Interviewer: An arginine on one helix of the target, a YdhG-like domain-containing protein from Chitinophagaceae, forms a salt bridge with the starting nanobody.

The target sequence is: MRGRVKSLHVKTIDEYIAAFPEPMQRVLSQIRETIHATAPPGVREAIRYSMPTFIFYGNLVHFAAFKHHIGFYPAPVGVEEFREELSGYRTGKGSVQFPLDEPMPLDLIARIVQYRVEQNRRNPTGNPPWYKPGIT

The starting nanobody is: QVQLQESGGGLVQAGGSLRLSCAASGSISSILRTGWYRQAPGKQRELLASISYYGLADYADSVKDRFTISRDNAKNTVYLQINSLKPEDTAVYYCNSKVLGRSRTIGDYWGQGTQVTVSS

Predicted complex (target, then binder):
């Protein structure tokens, strides 16, 4: 994996996070908590593409730890609403890098997650969540 | 610290309406999502509706045609309009908020609840 820490048996986000030193575990947990706090009830966790993955009507977002940054996918590259907020980060085709030597932009992550939730509701690529509001 | 306070409950006749409020105060950077729950005696607490900071709402199937969630971010307040009330809606109604604090931590907060009683 291109600079990522690899675990041959990682099947859950818990296991993924546990594979890192404590400073990285805190960063990864902040991102995970922010996604859960932003997404509707019924969002699910998975490992896909060897990355922490969130699922709501299909793949919602992914993130991964690199030596010097967090990779976050998909990023709304080319979306006017996000142009200024993304301009301070390195981006690729649908990806953004959040440097580890800066505070994690949890508000931006939340906005990206919300945007992705709206996209997936309009154009689902997977099944509806098995969890429904009103069932805990 | 963040505190949530529900209000707007009470006694109402079947077919009536109430508007519940959940006001948040304290050290808040942003309220990421707020949900309204209810719990009748002897039953599990159930999620009725939730709303994101940006206004996207979700509803339980059992209430989606009768309940409306809305927000006023300037007042840090979320509302639940509950219409066409039935005796089965009798419960304590709670709000829950996921809050990004000014310390960059995420907290999960609950109000004390407001009683809704629907008479036939």
């Amino acid at each position: 994996m291109r600079g990522r820490v690899k675990s041959l048996h990682v099947k859950t986000i818990d296991e993924y996070i546990a594979a890192f030193p404590e400073p990285m575990q805190r960063v990864l947990s902040q991102i995970r908590e922010t996604i859960h706090a932003t997404a509707p009830p019924g969002v699910r966790e998975a490992i896909r593409y060897s990355m922490p993955t969130f699922i709501f009507y299909g793949n919602l977002v992914h993130f991964a730890a690199f030596k010097h940054h967090i990779g976050f996918y998909p990023a709304p590259v080319g979306v006017e609403e996000f142009r200024e907020e993304l301009s301070g980060y390195r981006t690729g085709k649908g990806s953004v890098q959040f440097p580890l030597d800066e505070p994690m932009p949890l508000d931006l992550i939340a906005r990206i997650v919300q945007y992705r939730v709206e996209q997936n509701r309009r154009n689902p690529t997977g099944n509806p969540p098995w969890y429904k509001p009103g069932i805990t | 610290q963040v505190q949530l306070q529900e209000s707007g409950g009470g006694l109402v006749q079947a077919g009536g309406s109430l508007r519940l409020s959940c006001a948040a105060s304290g050290s808040i950077s942003s309220i990421l999502r707020t949900g309204w729950y209810r719990q009748a005696p002897g039953k599990q607490r159930e999620l009725l509706a939730s709303i994101s900071y940006y206004g996207l709402a979700d509803y339980a199937d059992s209430v989606k045609d009768r309940f409306t969630i809305s927000r006023d971010n300037a007042k840090n307040t979320v509302y639940l309009q509950i219409n066409s009330l039935k005796p089965e809606d009798t419960a304590v109604y709670y709000c829950n908020s996921k809050v990004l604090g000014r310390s960059r931590t995420i907290g999960d907060y609950w109000g004390q609840g407001t009683q809704v009683t629907v008479s036939s």

What surrounds that arginine?

Designer: It is target R121, and the site spreads from its helix across a second helix, around A37, and onto nearby loops. Every structure and outcome here is a computed prediction, with nothing measured. Numbering is sequential along each chain and follows no antibody scheme. Each variant is compared with the running best, initially the starting nanobody.

Interviewer: Binder I106, in CDR3, rests against target E33 and T34. What does I106S do?

Designer: It ranks worse, and the binder has no reliable placement. Serine is probably too small and polar to cover that stretch of helix.

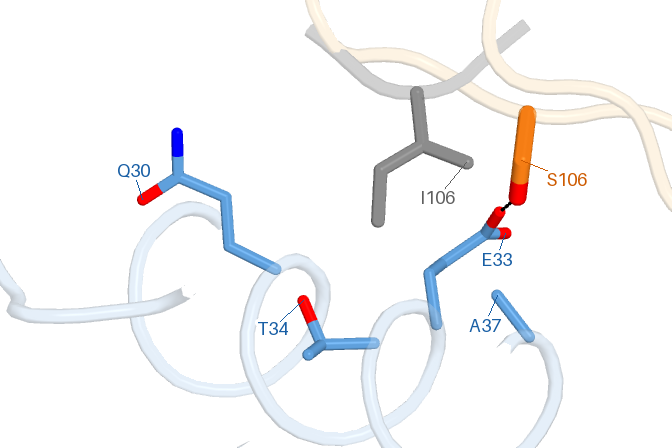
I106S beside target E33 and T34, with the old side chain gray, the new one orange and target residues blue. Dashes in these pictures mark polar contacts in a single prediction; the description keeps to bonds found in a majority of the models.

Interviewer: In CDR1, L32 touches target A37. What about L32R?

Designer: Predicted binding is reduced, and the pose is uncertain. Alanine's methyl group likely suits a nonpolar partner better than a long, charged one.

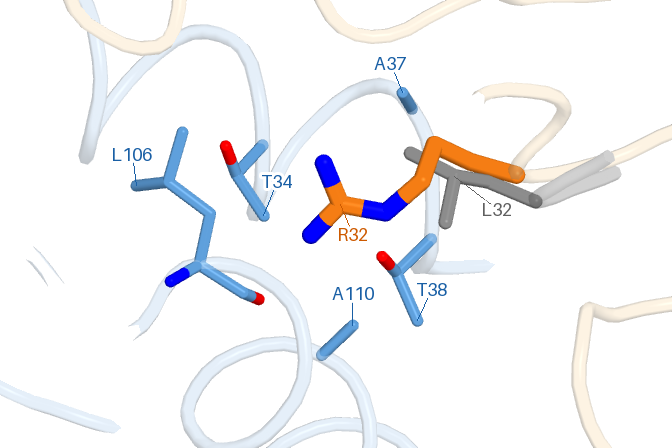
L32R laid onto the earlier pose, near target T34, A37 and T38.

Interviewer: CDR3's R104 lies against target P103 and hydrogen-bonds to the backbone of target M104. How does R104I fare?

Designer: The edit is predicted to be harmful. No dependable pose emerges, so the contacts leave the cause open.

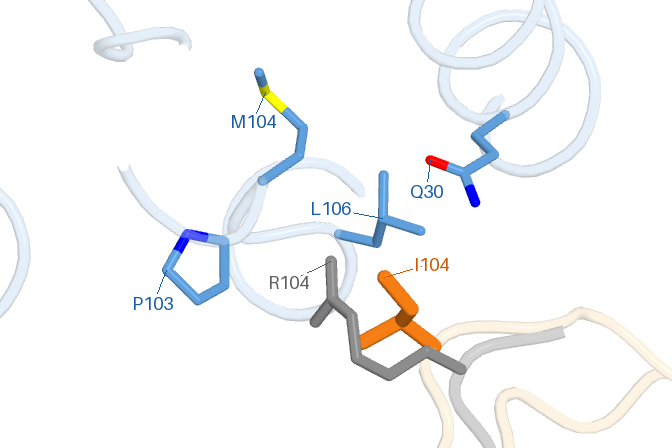
R104I with target Q30, P103, M104 and L106.

Interviewer: Back at binder L32, against target A37, what happens with L32Y?

Designer: The predicted effect is negative, with no settled pose. Tyrosine and arginine are both larger and more polar than leucine, which suggests a snug, nonpolar spot.

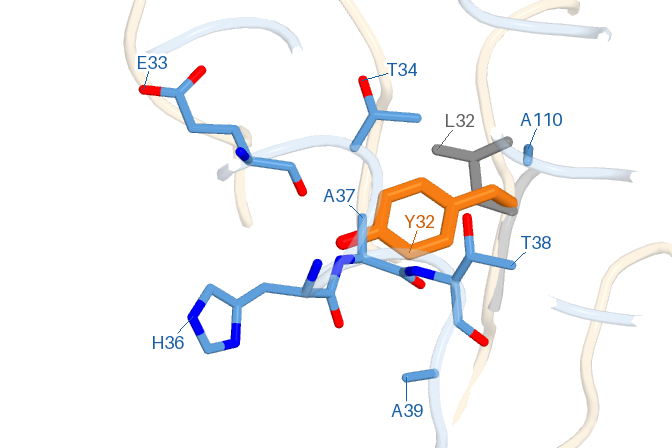
L32Y overlaid on the earlier pose, among target T34, A37, T38 and A110.

Interviewer: L100, in CDR3, meets target L106 and D107. And L100F?

Designer: That variant ranks worse and cannot be placed with confidence. Phenylalanine is still hydrophobic, so its bulk or shape may be the trouble.

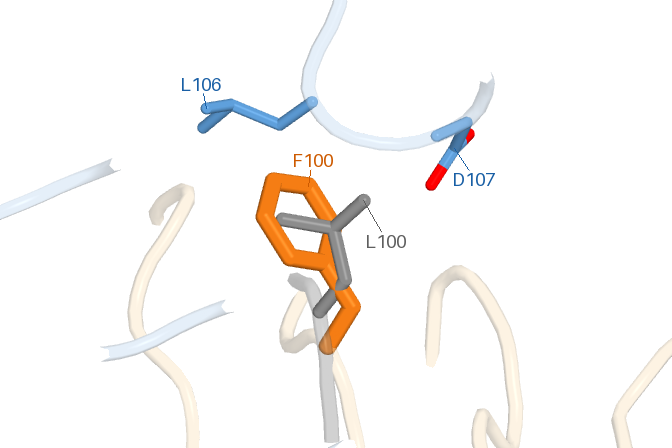
L100F next to target L106 and D107.

Interviewer: In CDR2, S52 hydrogen-bonds to target Q114, while L56 leans on target R121 and D58 makes the salt bridge to it. What of S52T+L56F+D58Y?

Designer: Together they reduce predicted binding and leave the pose unresolved. Removing the negative charge opposite R121 is a plausible cause, but no edit is isolated.

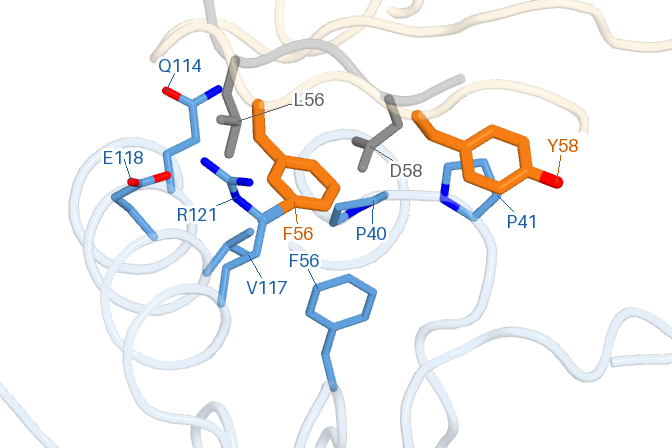
L56F and D58Y near target Q114, V117, E118 and R121.

Interviewer: CDR1's R33 hydrogen-bonds to the target backbone at T38 and A39, and lies along A39 and P40. What does R33K do?

Designer: It is predicted to be harmful, with no trustworthy pose. Lysine keeps the charge, so arginine's flat group of hydrogen-bond donors probably matters here.

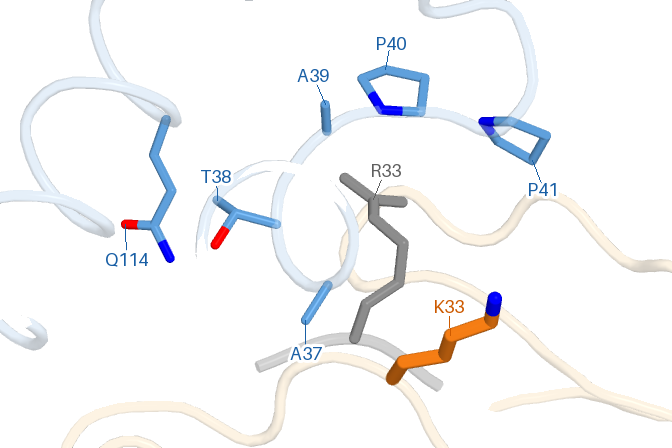
R33K with target T38, A39 and P40.

Interviewer: Binder S29, in CDR1, grazes target D107. In CDR2, Y53 has no steady contact and L56 leans on target R121. How about S29R+Y53F+L56S?

Designer: It ranks far better and becomes the running best. R29 settles against target D107 in a salt bridge, F53 brushes target Q114, and S56 hydrogen-bonds to target E118. In the framework, Y37 now meets target T136, and the backbone of L47 hydrogen-bonds to target Y131. Giving two acidic residues polar partners may explain the gain, though the credit belongs to the set.

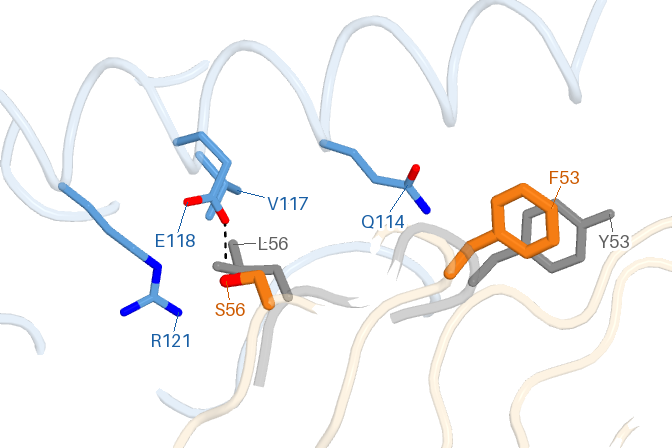
L56S and Y53F near target Q114, E118 and R121.

Interviewer: Now binder R29 pairs with target D107, S56 bonds to target E118, and I106 covers target E33 and T34. What comes of R29K+S56H+I106Q?

Designer: Predicted binding is greatly reduced, and the placement becomes unreliable. The salt bridge, hydrogen bond and nonpolar packing could each be disturbed, so the blame cannot be divided.

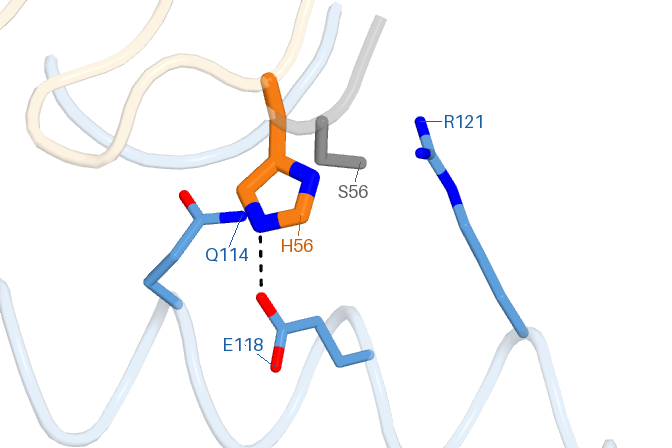
S56H with target Q114, E118 and R121.

Interviewer: Binder L100 still touches target L106 and D107. What does L100F do on this running best?

Designer: The predicted effect is strongly negative. F100 touches the same residues and binder I106 gains target A37, but the framework contacts with target T136 and Y131 disappear. The ring may shift how the whole nanobody sits.

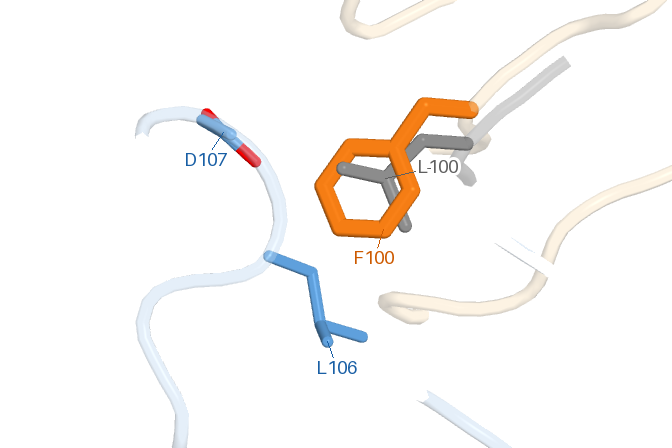
L100F beside target L106 and D107.

Interviewer: Its CDR3 neighbour G101 makes no lasting contact with the target. What about G101T?

Designer: It is predicted to be helpful and is carried forward. T101 makes no lasting contact either, so the contacts don't explain it. Replacing a flexible glycine might steady the loop.

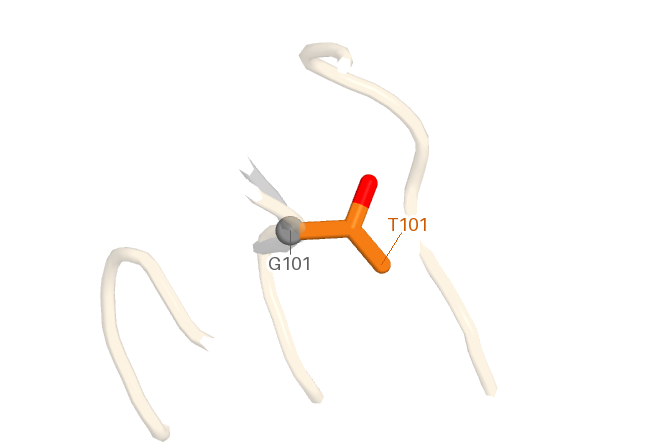
G101T, with no target residue close enough to be drawn.

Interviewer: Binder S56 has its hydrogen bond to target E118. How does S56K fare?

Designer: It ranks far worse, without a clear pose. Lysine could in principle pair with glutamate, but target R121 is also nearby, so a long, positive side chain may be crowded or repelled.

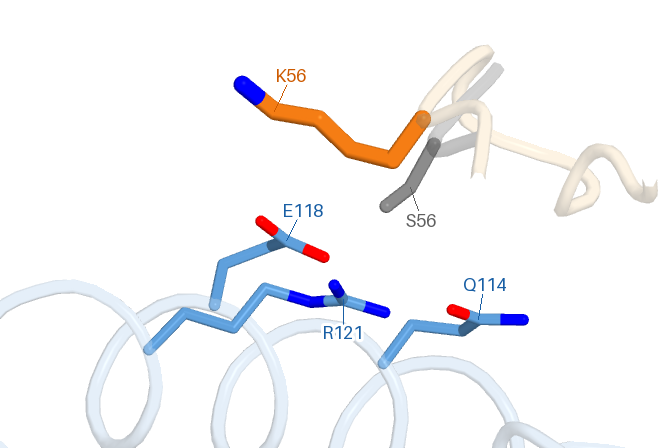
S56K near target Q114, E118 and R121.

Interviewer: And R33H, where the binder's arginine holds the target backbone at T38 and A39?

Designer: Predicted binding is sharply reduced, and the pose is in doubt. Histidine is shorter and mostly neutral. Taken with lysine, it suggests that this spot needs both the reach and the donors of arginine.

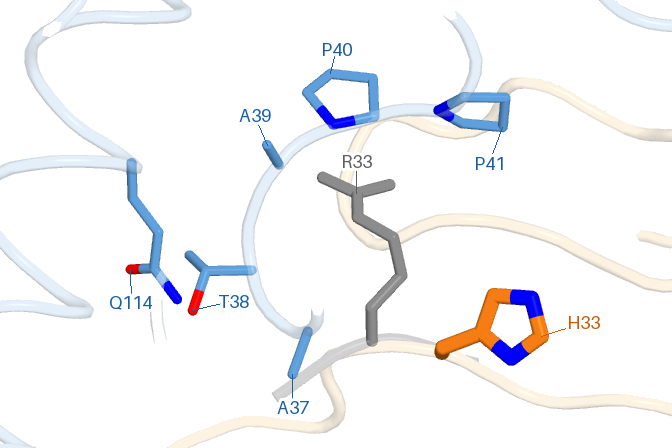
R33H beside target T38, A39 and P40.

Interviewer: CDR2's Y54 lies against target R111 and Q114. What happens with Y54T?

Designer: Predicted binding is improved, making this the running best. T54 keeps Q114, while binder F53 gains packing against target A110 and R111, and framework A60 meets target P133. The smaller residue probably lets the neighbouring ring settle onto the helix.

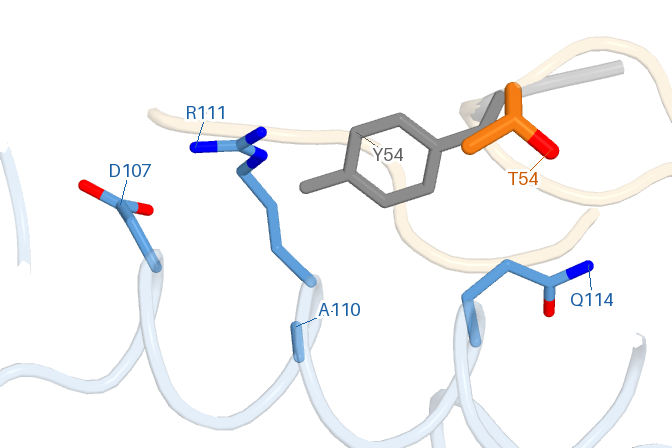
Y54T with target D107, A110, R111 and Q114.

Interviewer: Binder I106 still covers target E33 and T34. What does I106V do?

Designer: It is predicted to be harmless but no gain, so isoleucine stays. Valine keeps both contacts, although binder A60 loses target P133. Given the serine result, a branched, nonpolar side chain seems to be what counts.

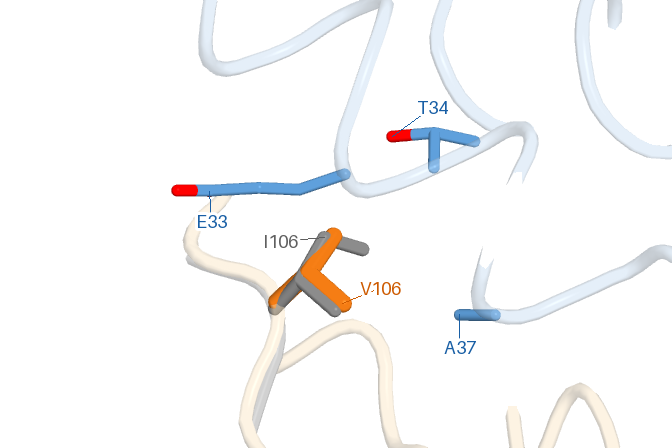
I106V next to target E33, T34 and A37.

Interviewer: Binder L32 touches target A37, S52 now only skims target Q114, and T54 rests on that same glutamine. What of L32G+S52F+T54V?

Designer: The predicted effect is strongly negative, with no convincing placement. Glycine removes the leucine's packing and phenylalanine may crowd Q114, but the edits cannot be judged separately.

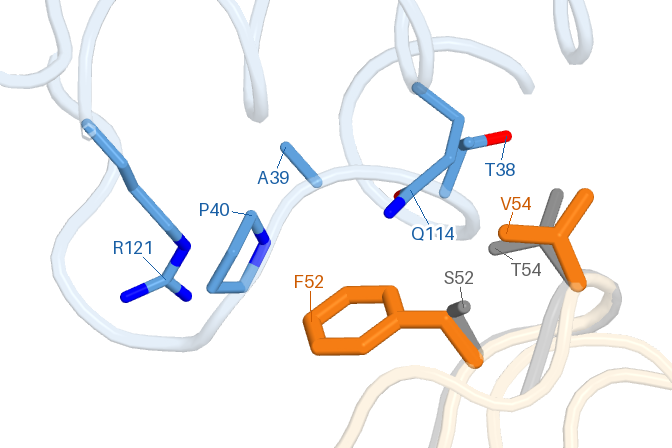
T54V and S52F laid onto the earlier pose, near target T38, P40, Q114 and R121.

Interviewer: Binder R104 now hydrogen-bonds through its own backbone to target Q30, and also bonds to the backbone of target M104. How about R104T?

Designer: Predicted binding is essentially unchanged, and arginine stays. T104 keeps the Q30 bond and trades the M104 bond for packing against target L106, while binder A60 loses target P133. A backbone bond needs no particular side chain, which may explain the tolerance. Why isoleucine fares worse in the starting nanobody remains unclear.

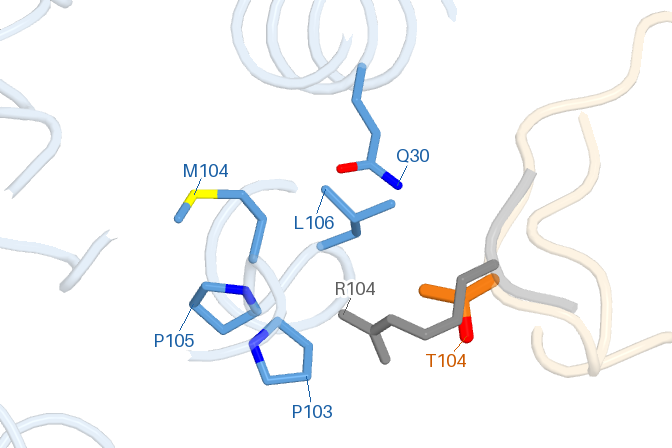
R104T with target Q30, M104 and L106.

Interviewer: Binder L100 now rests on target L106 alone. What does L100V do?

Designer: It ranks far worse. V100 still reaches that leucine, and binder S30 gains a hydrogen bond to target D107. However, binder R33 loses its packing on target A39, S56 its bond to target E118, and A60 its contact with target P133. With both a larger and a smaller side chain unsettling distant contacts, leucine may act as a spacer that sets the binder's angle.

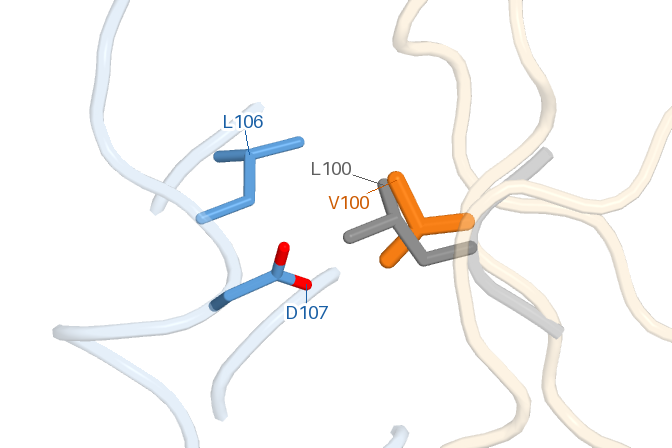
L100V beside target L106 and D107.

Interviewer: Which design is best overall?

Designer: The one carrying S29R+Y53F+Y54T+L56S+G101T. It ranks far better than the start, and its interface is predicted with confidence.

Its sequence is: QVQLQESGGGLVQAGGSLRLSCAASGSIRSILRTGWYRQAPGKQRELLASISFTGSADYADSVKDRFTISRDNAKNTVYLQINSLKPEDTAVYYCNSKVLTRSRTIGDYWGQGTQVTVSS

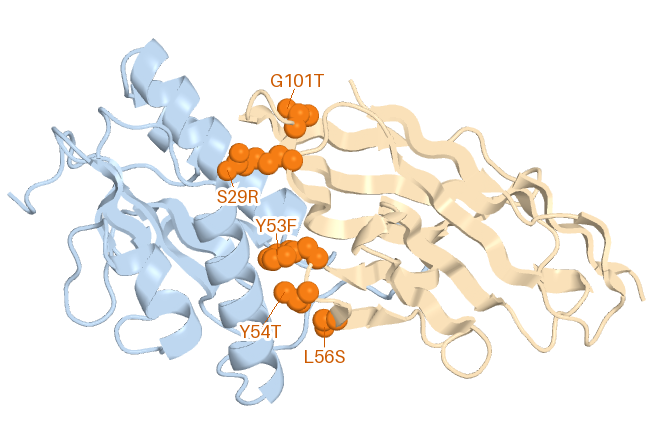
The whole final complex, with the target pale blue, the binder pale orange and the side chains that differ from the start as orange spheres.

Interviewer: So what does this target want from a binder?

Designer: The predictions favor arginine at binder position 33, against the target backbone at T38 and A39, and leucines at 32 and 100, against target A37 and L106. Binder position 106 takes isoleucine or valine over target E33 and T34, while 104 accepts arginine or threonine, bonding through its backbone to target Q30.

Along the target helix from D107 to R121, they favor complementary partners: binder R29 for D107, a small hydroxyl at 56 for E118, and D58 for R121. Between them, binder F53 covers the helix beside a compact T54. Support for R29, F53 and D58 comes only from contacts and combined edits. Away from the contacts, threonine is preferred to glycine at binder position 101.

On the binder, the predictions argue against resizing L100, putting large polar residues at 32, serine at 106 or lysine at 56, and treating lysine or histidine as a substitute for R33.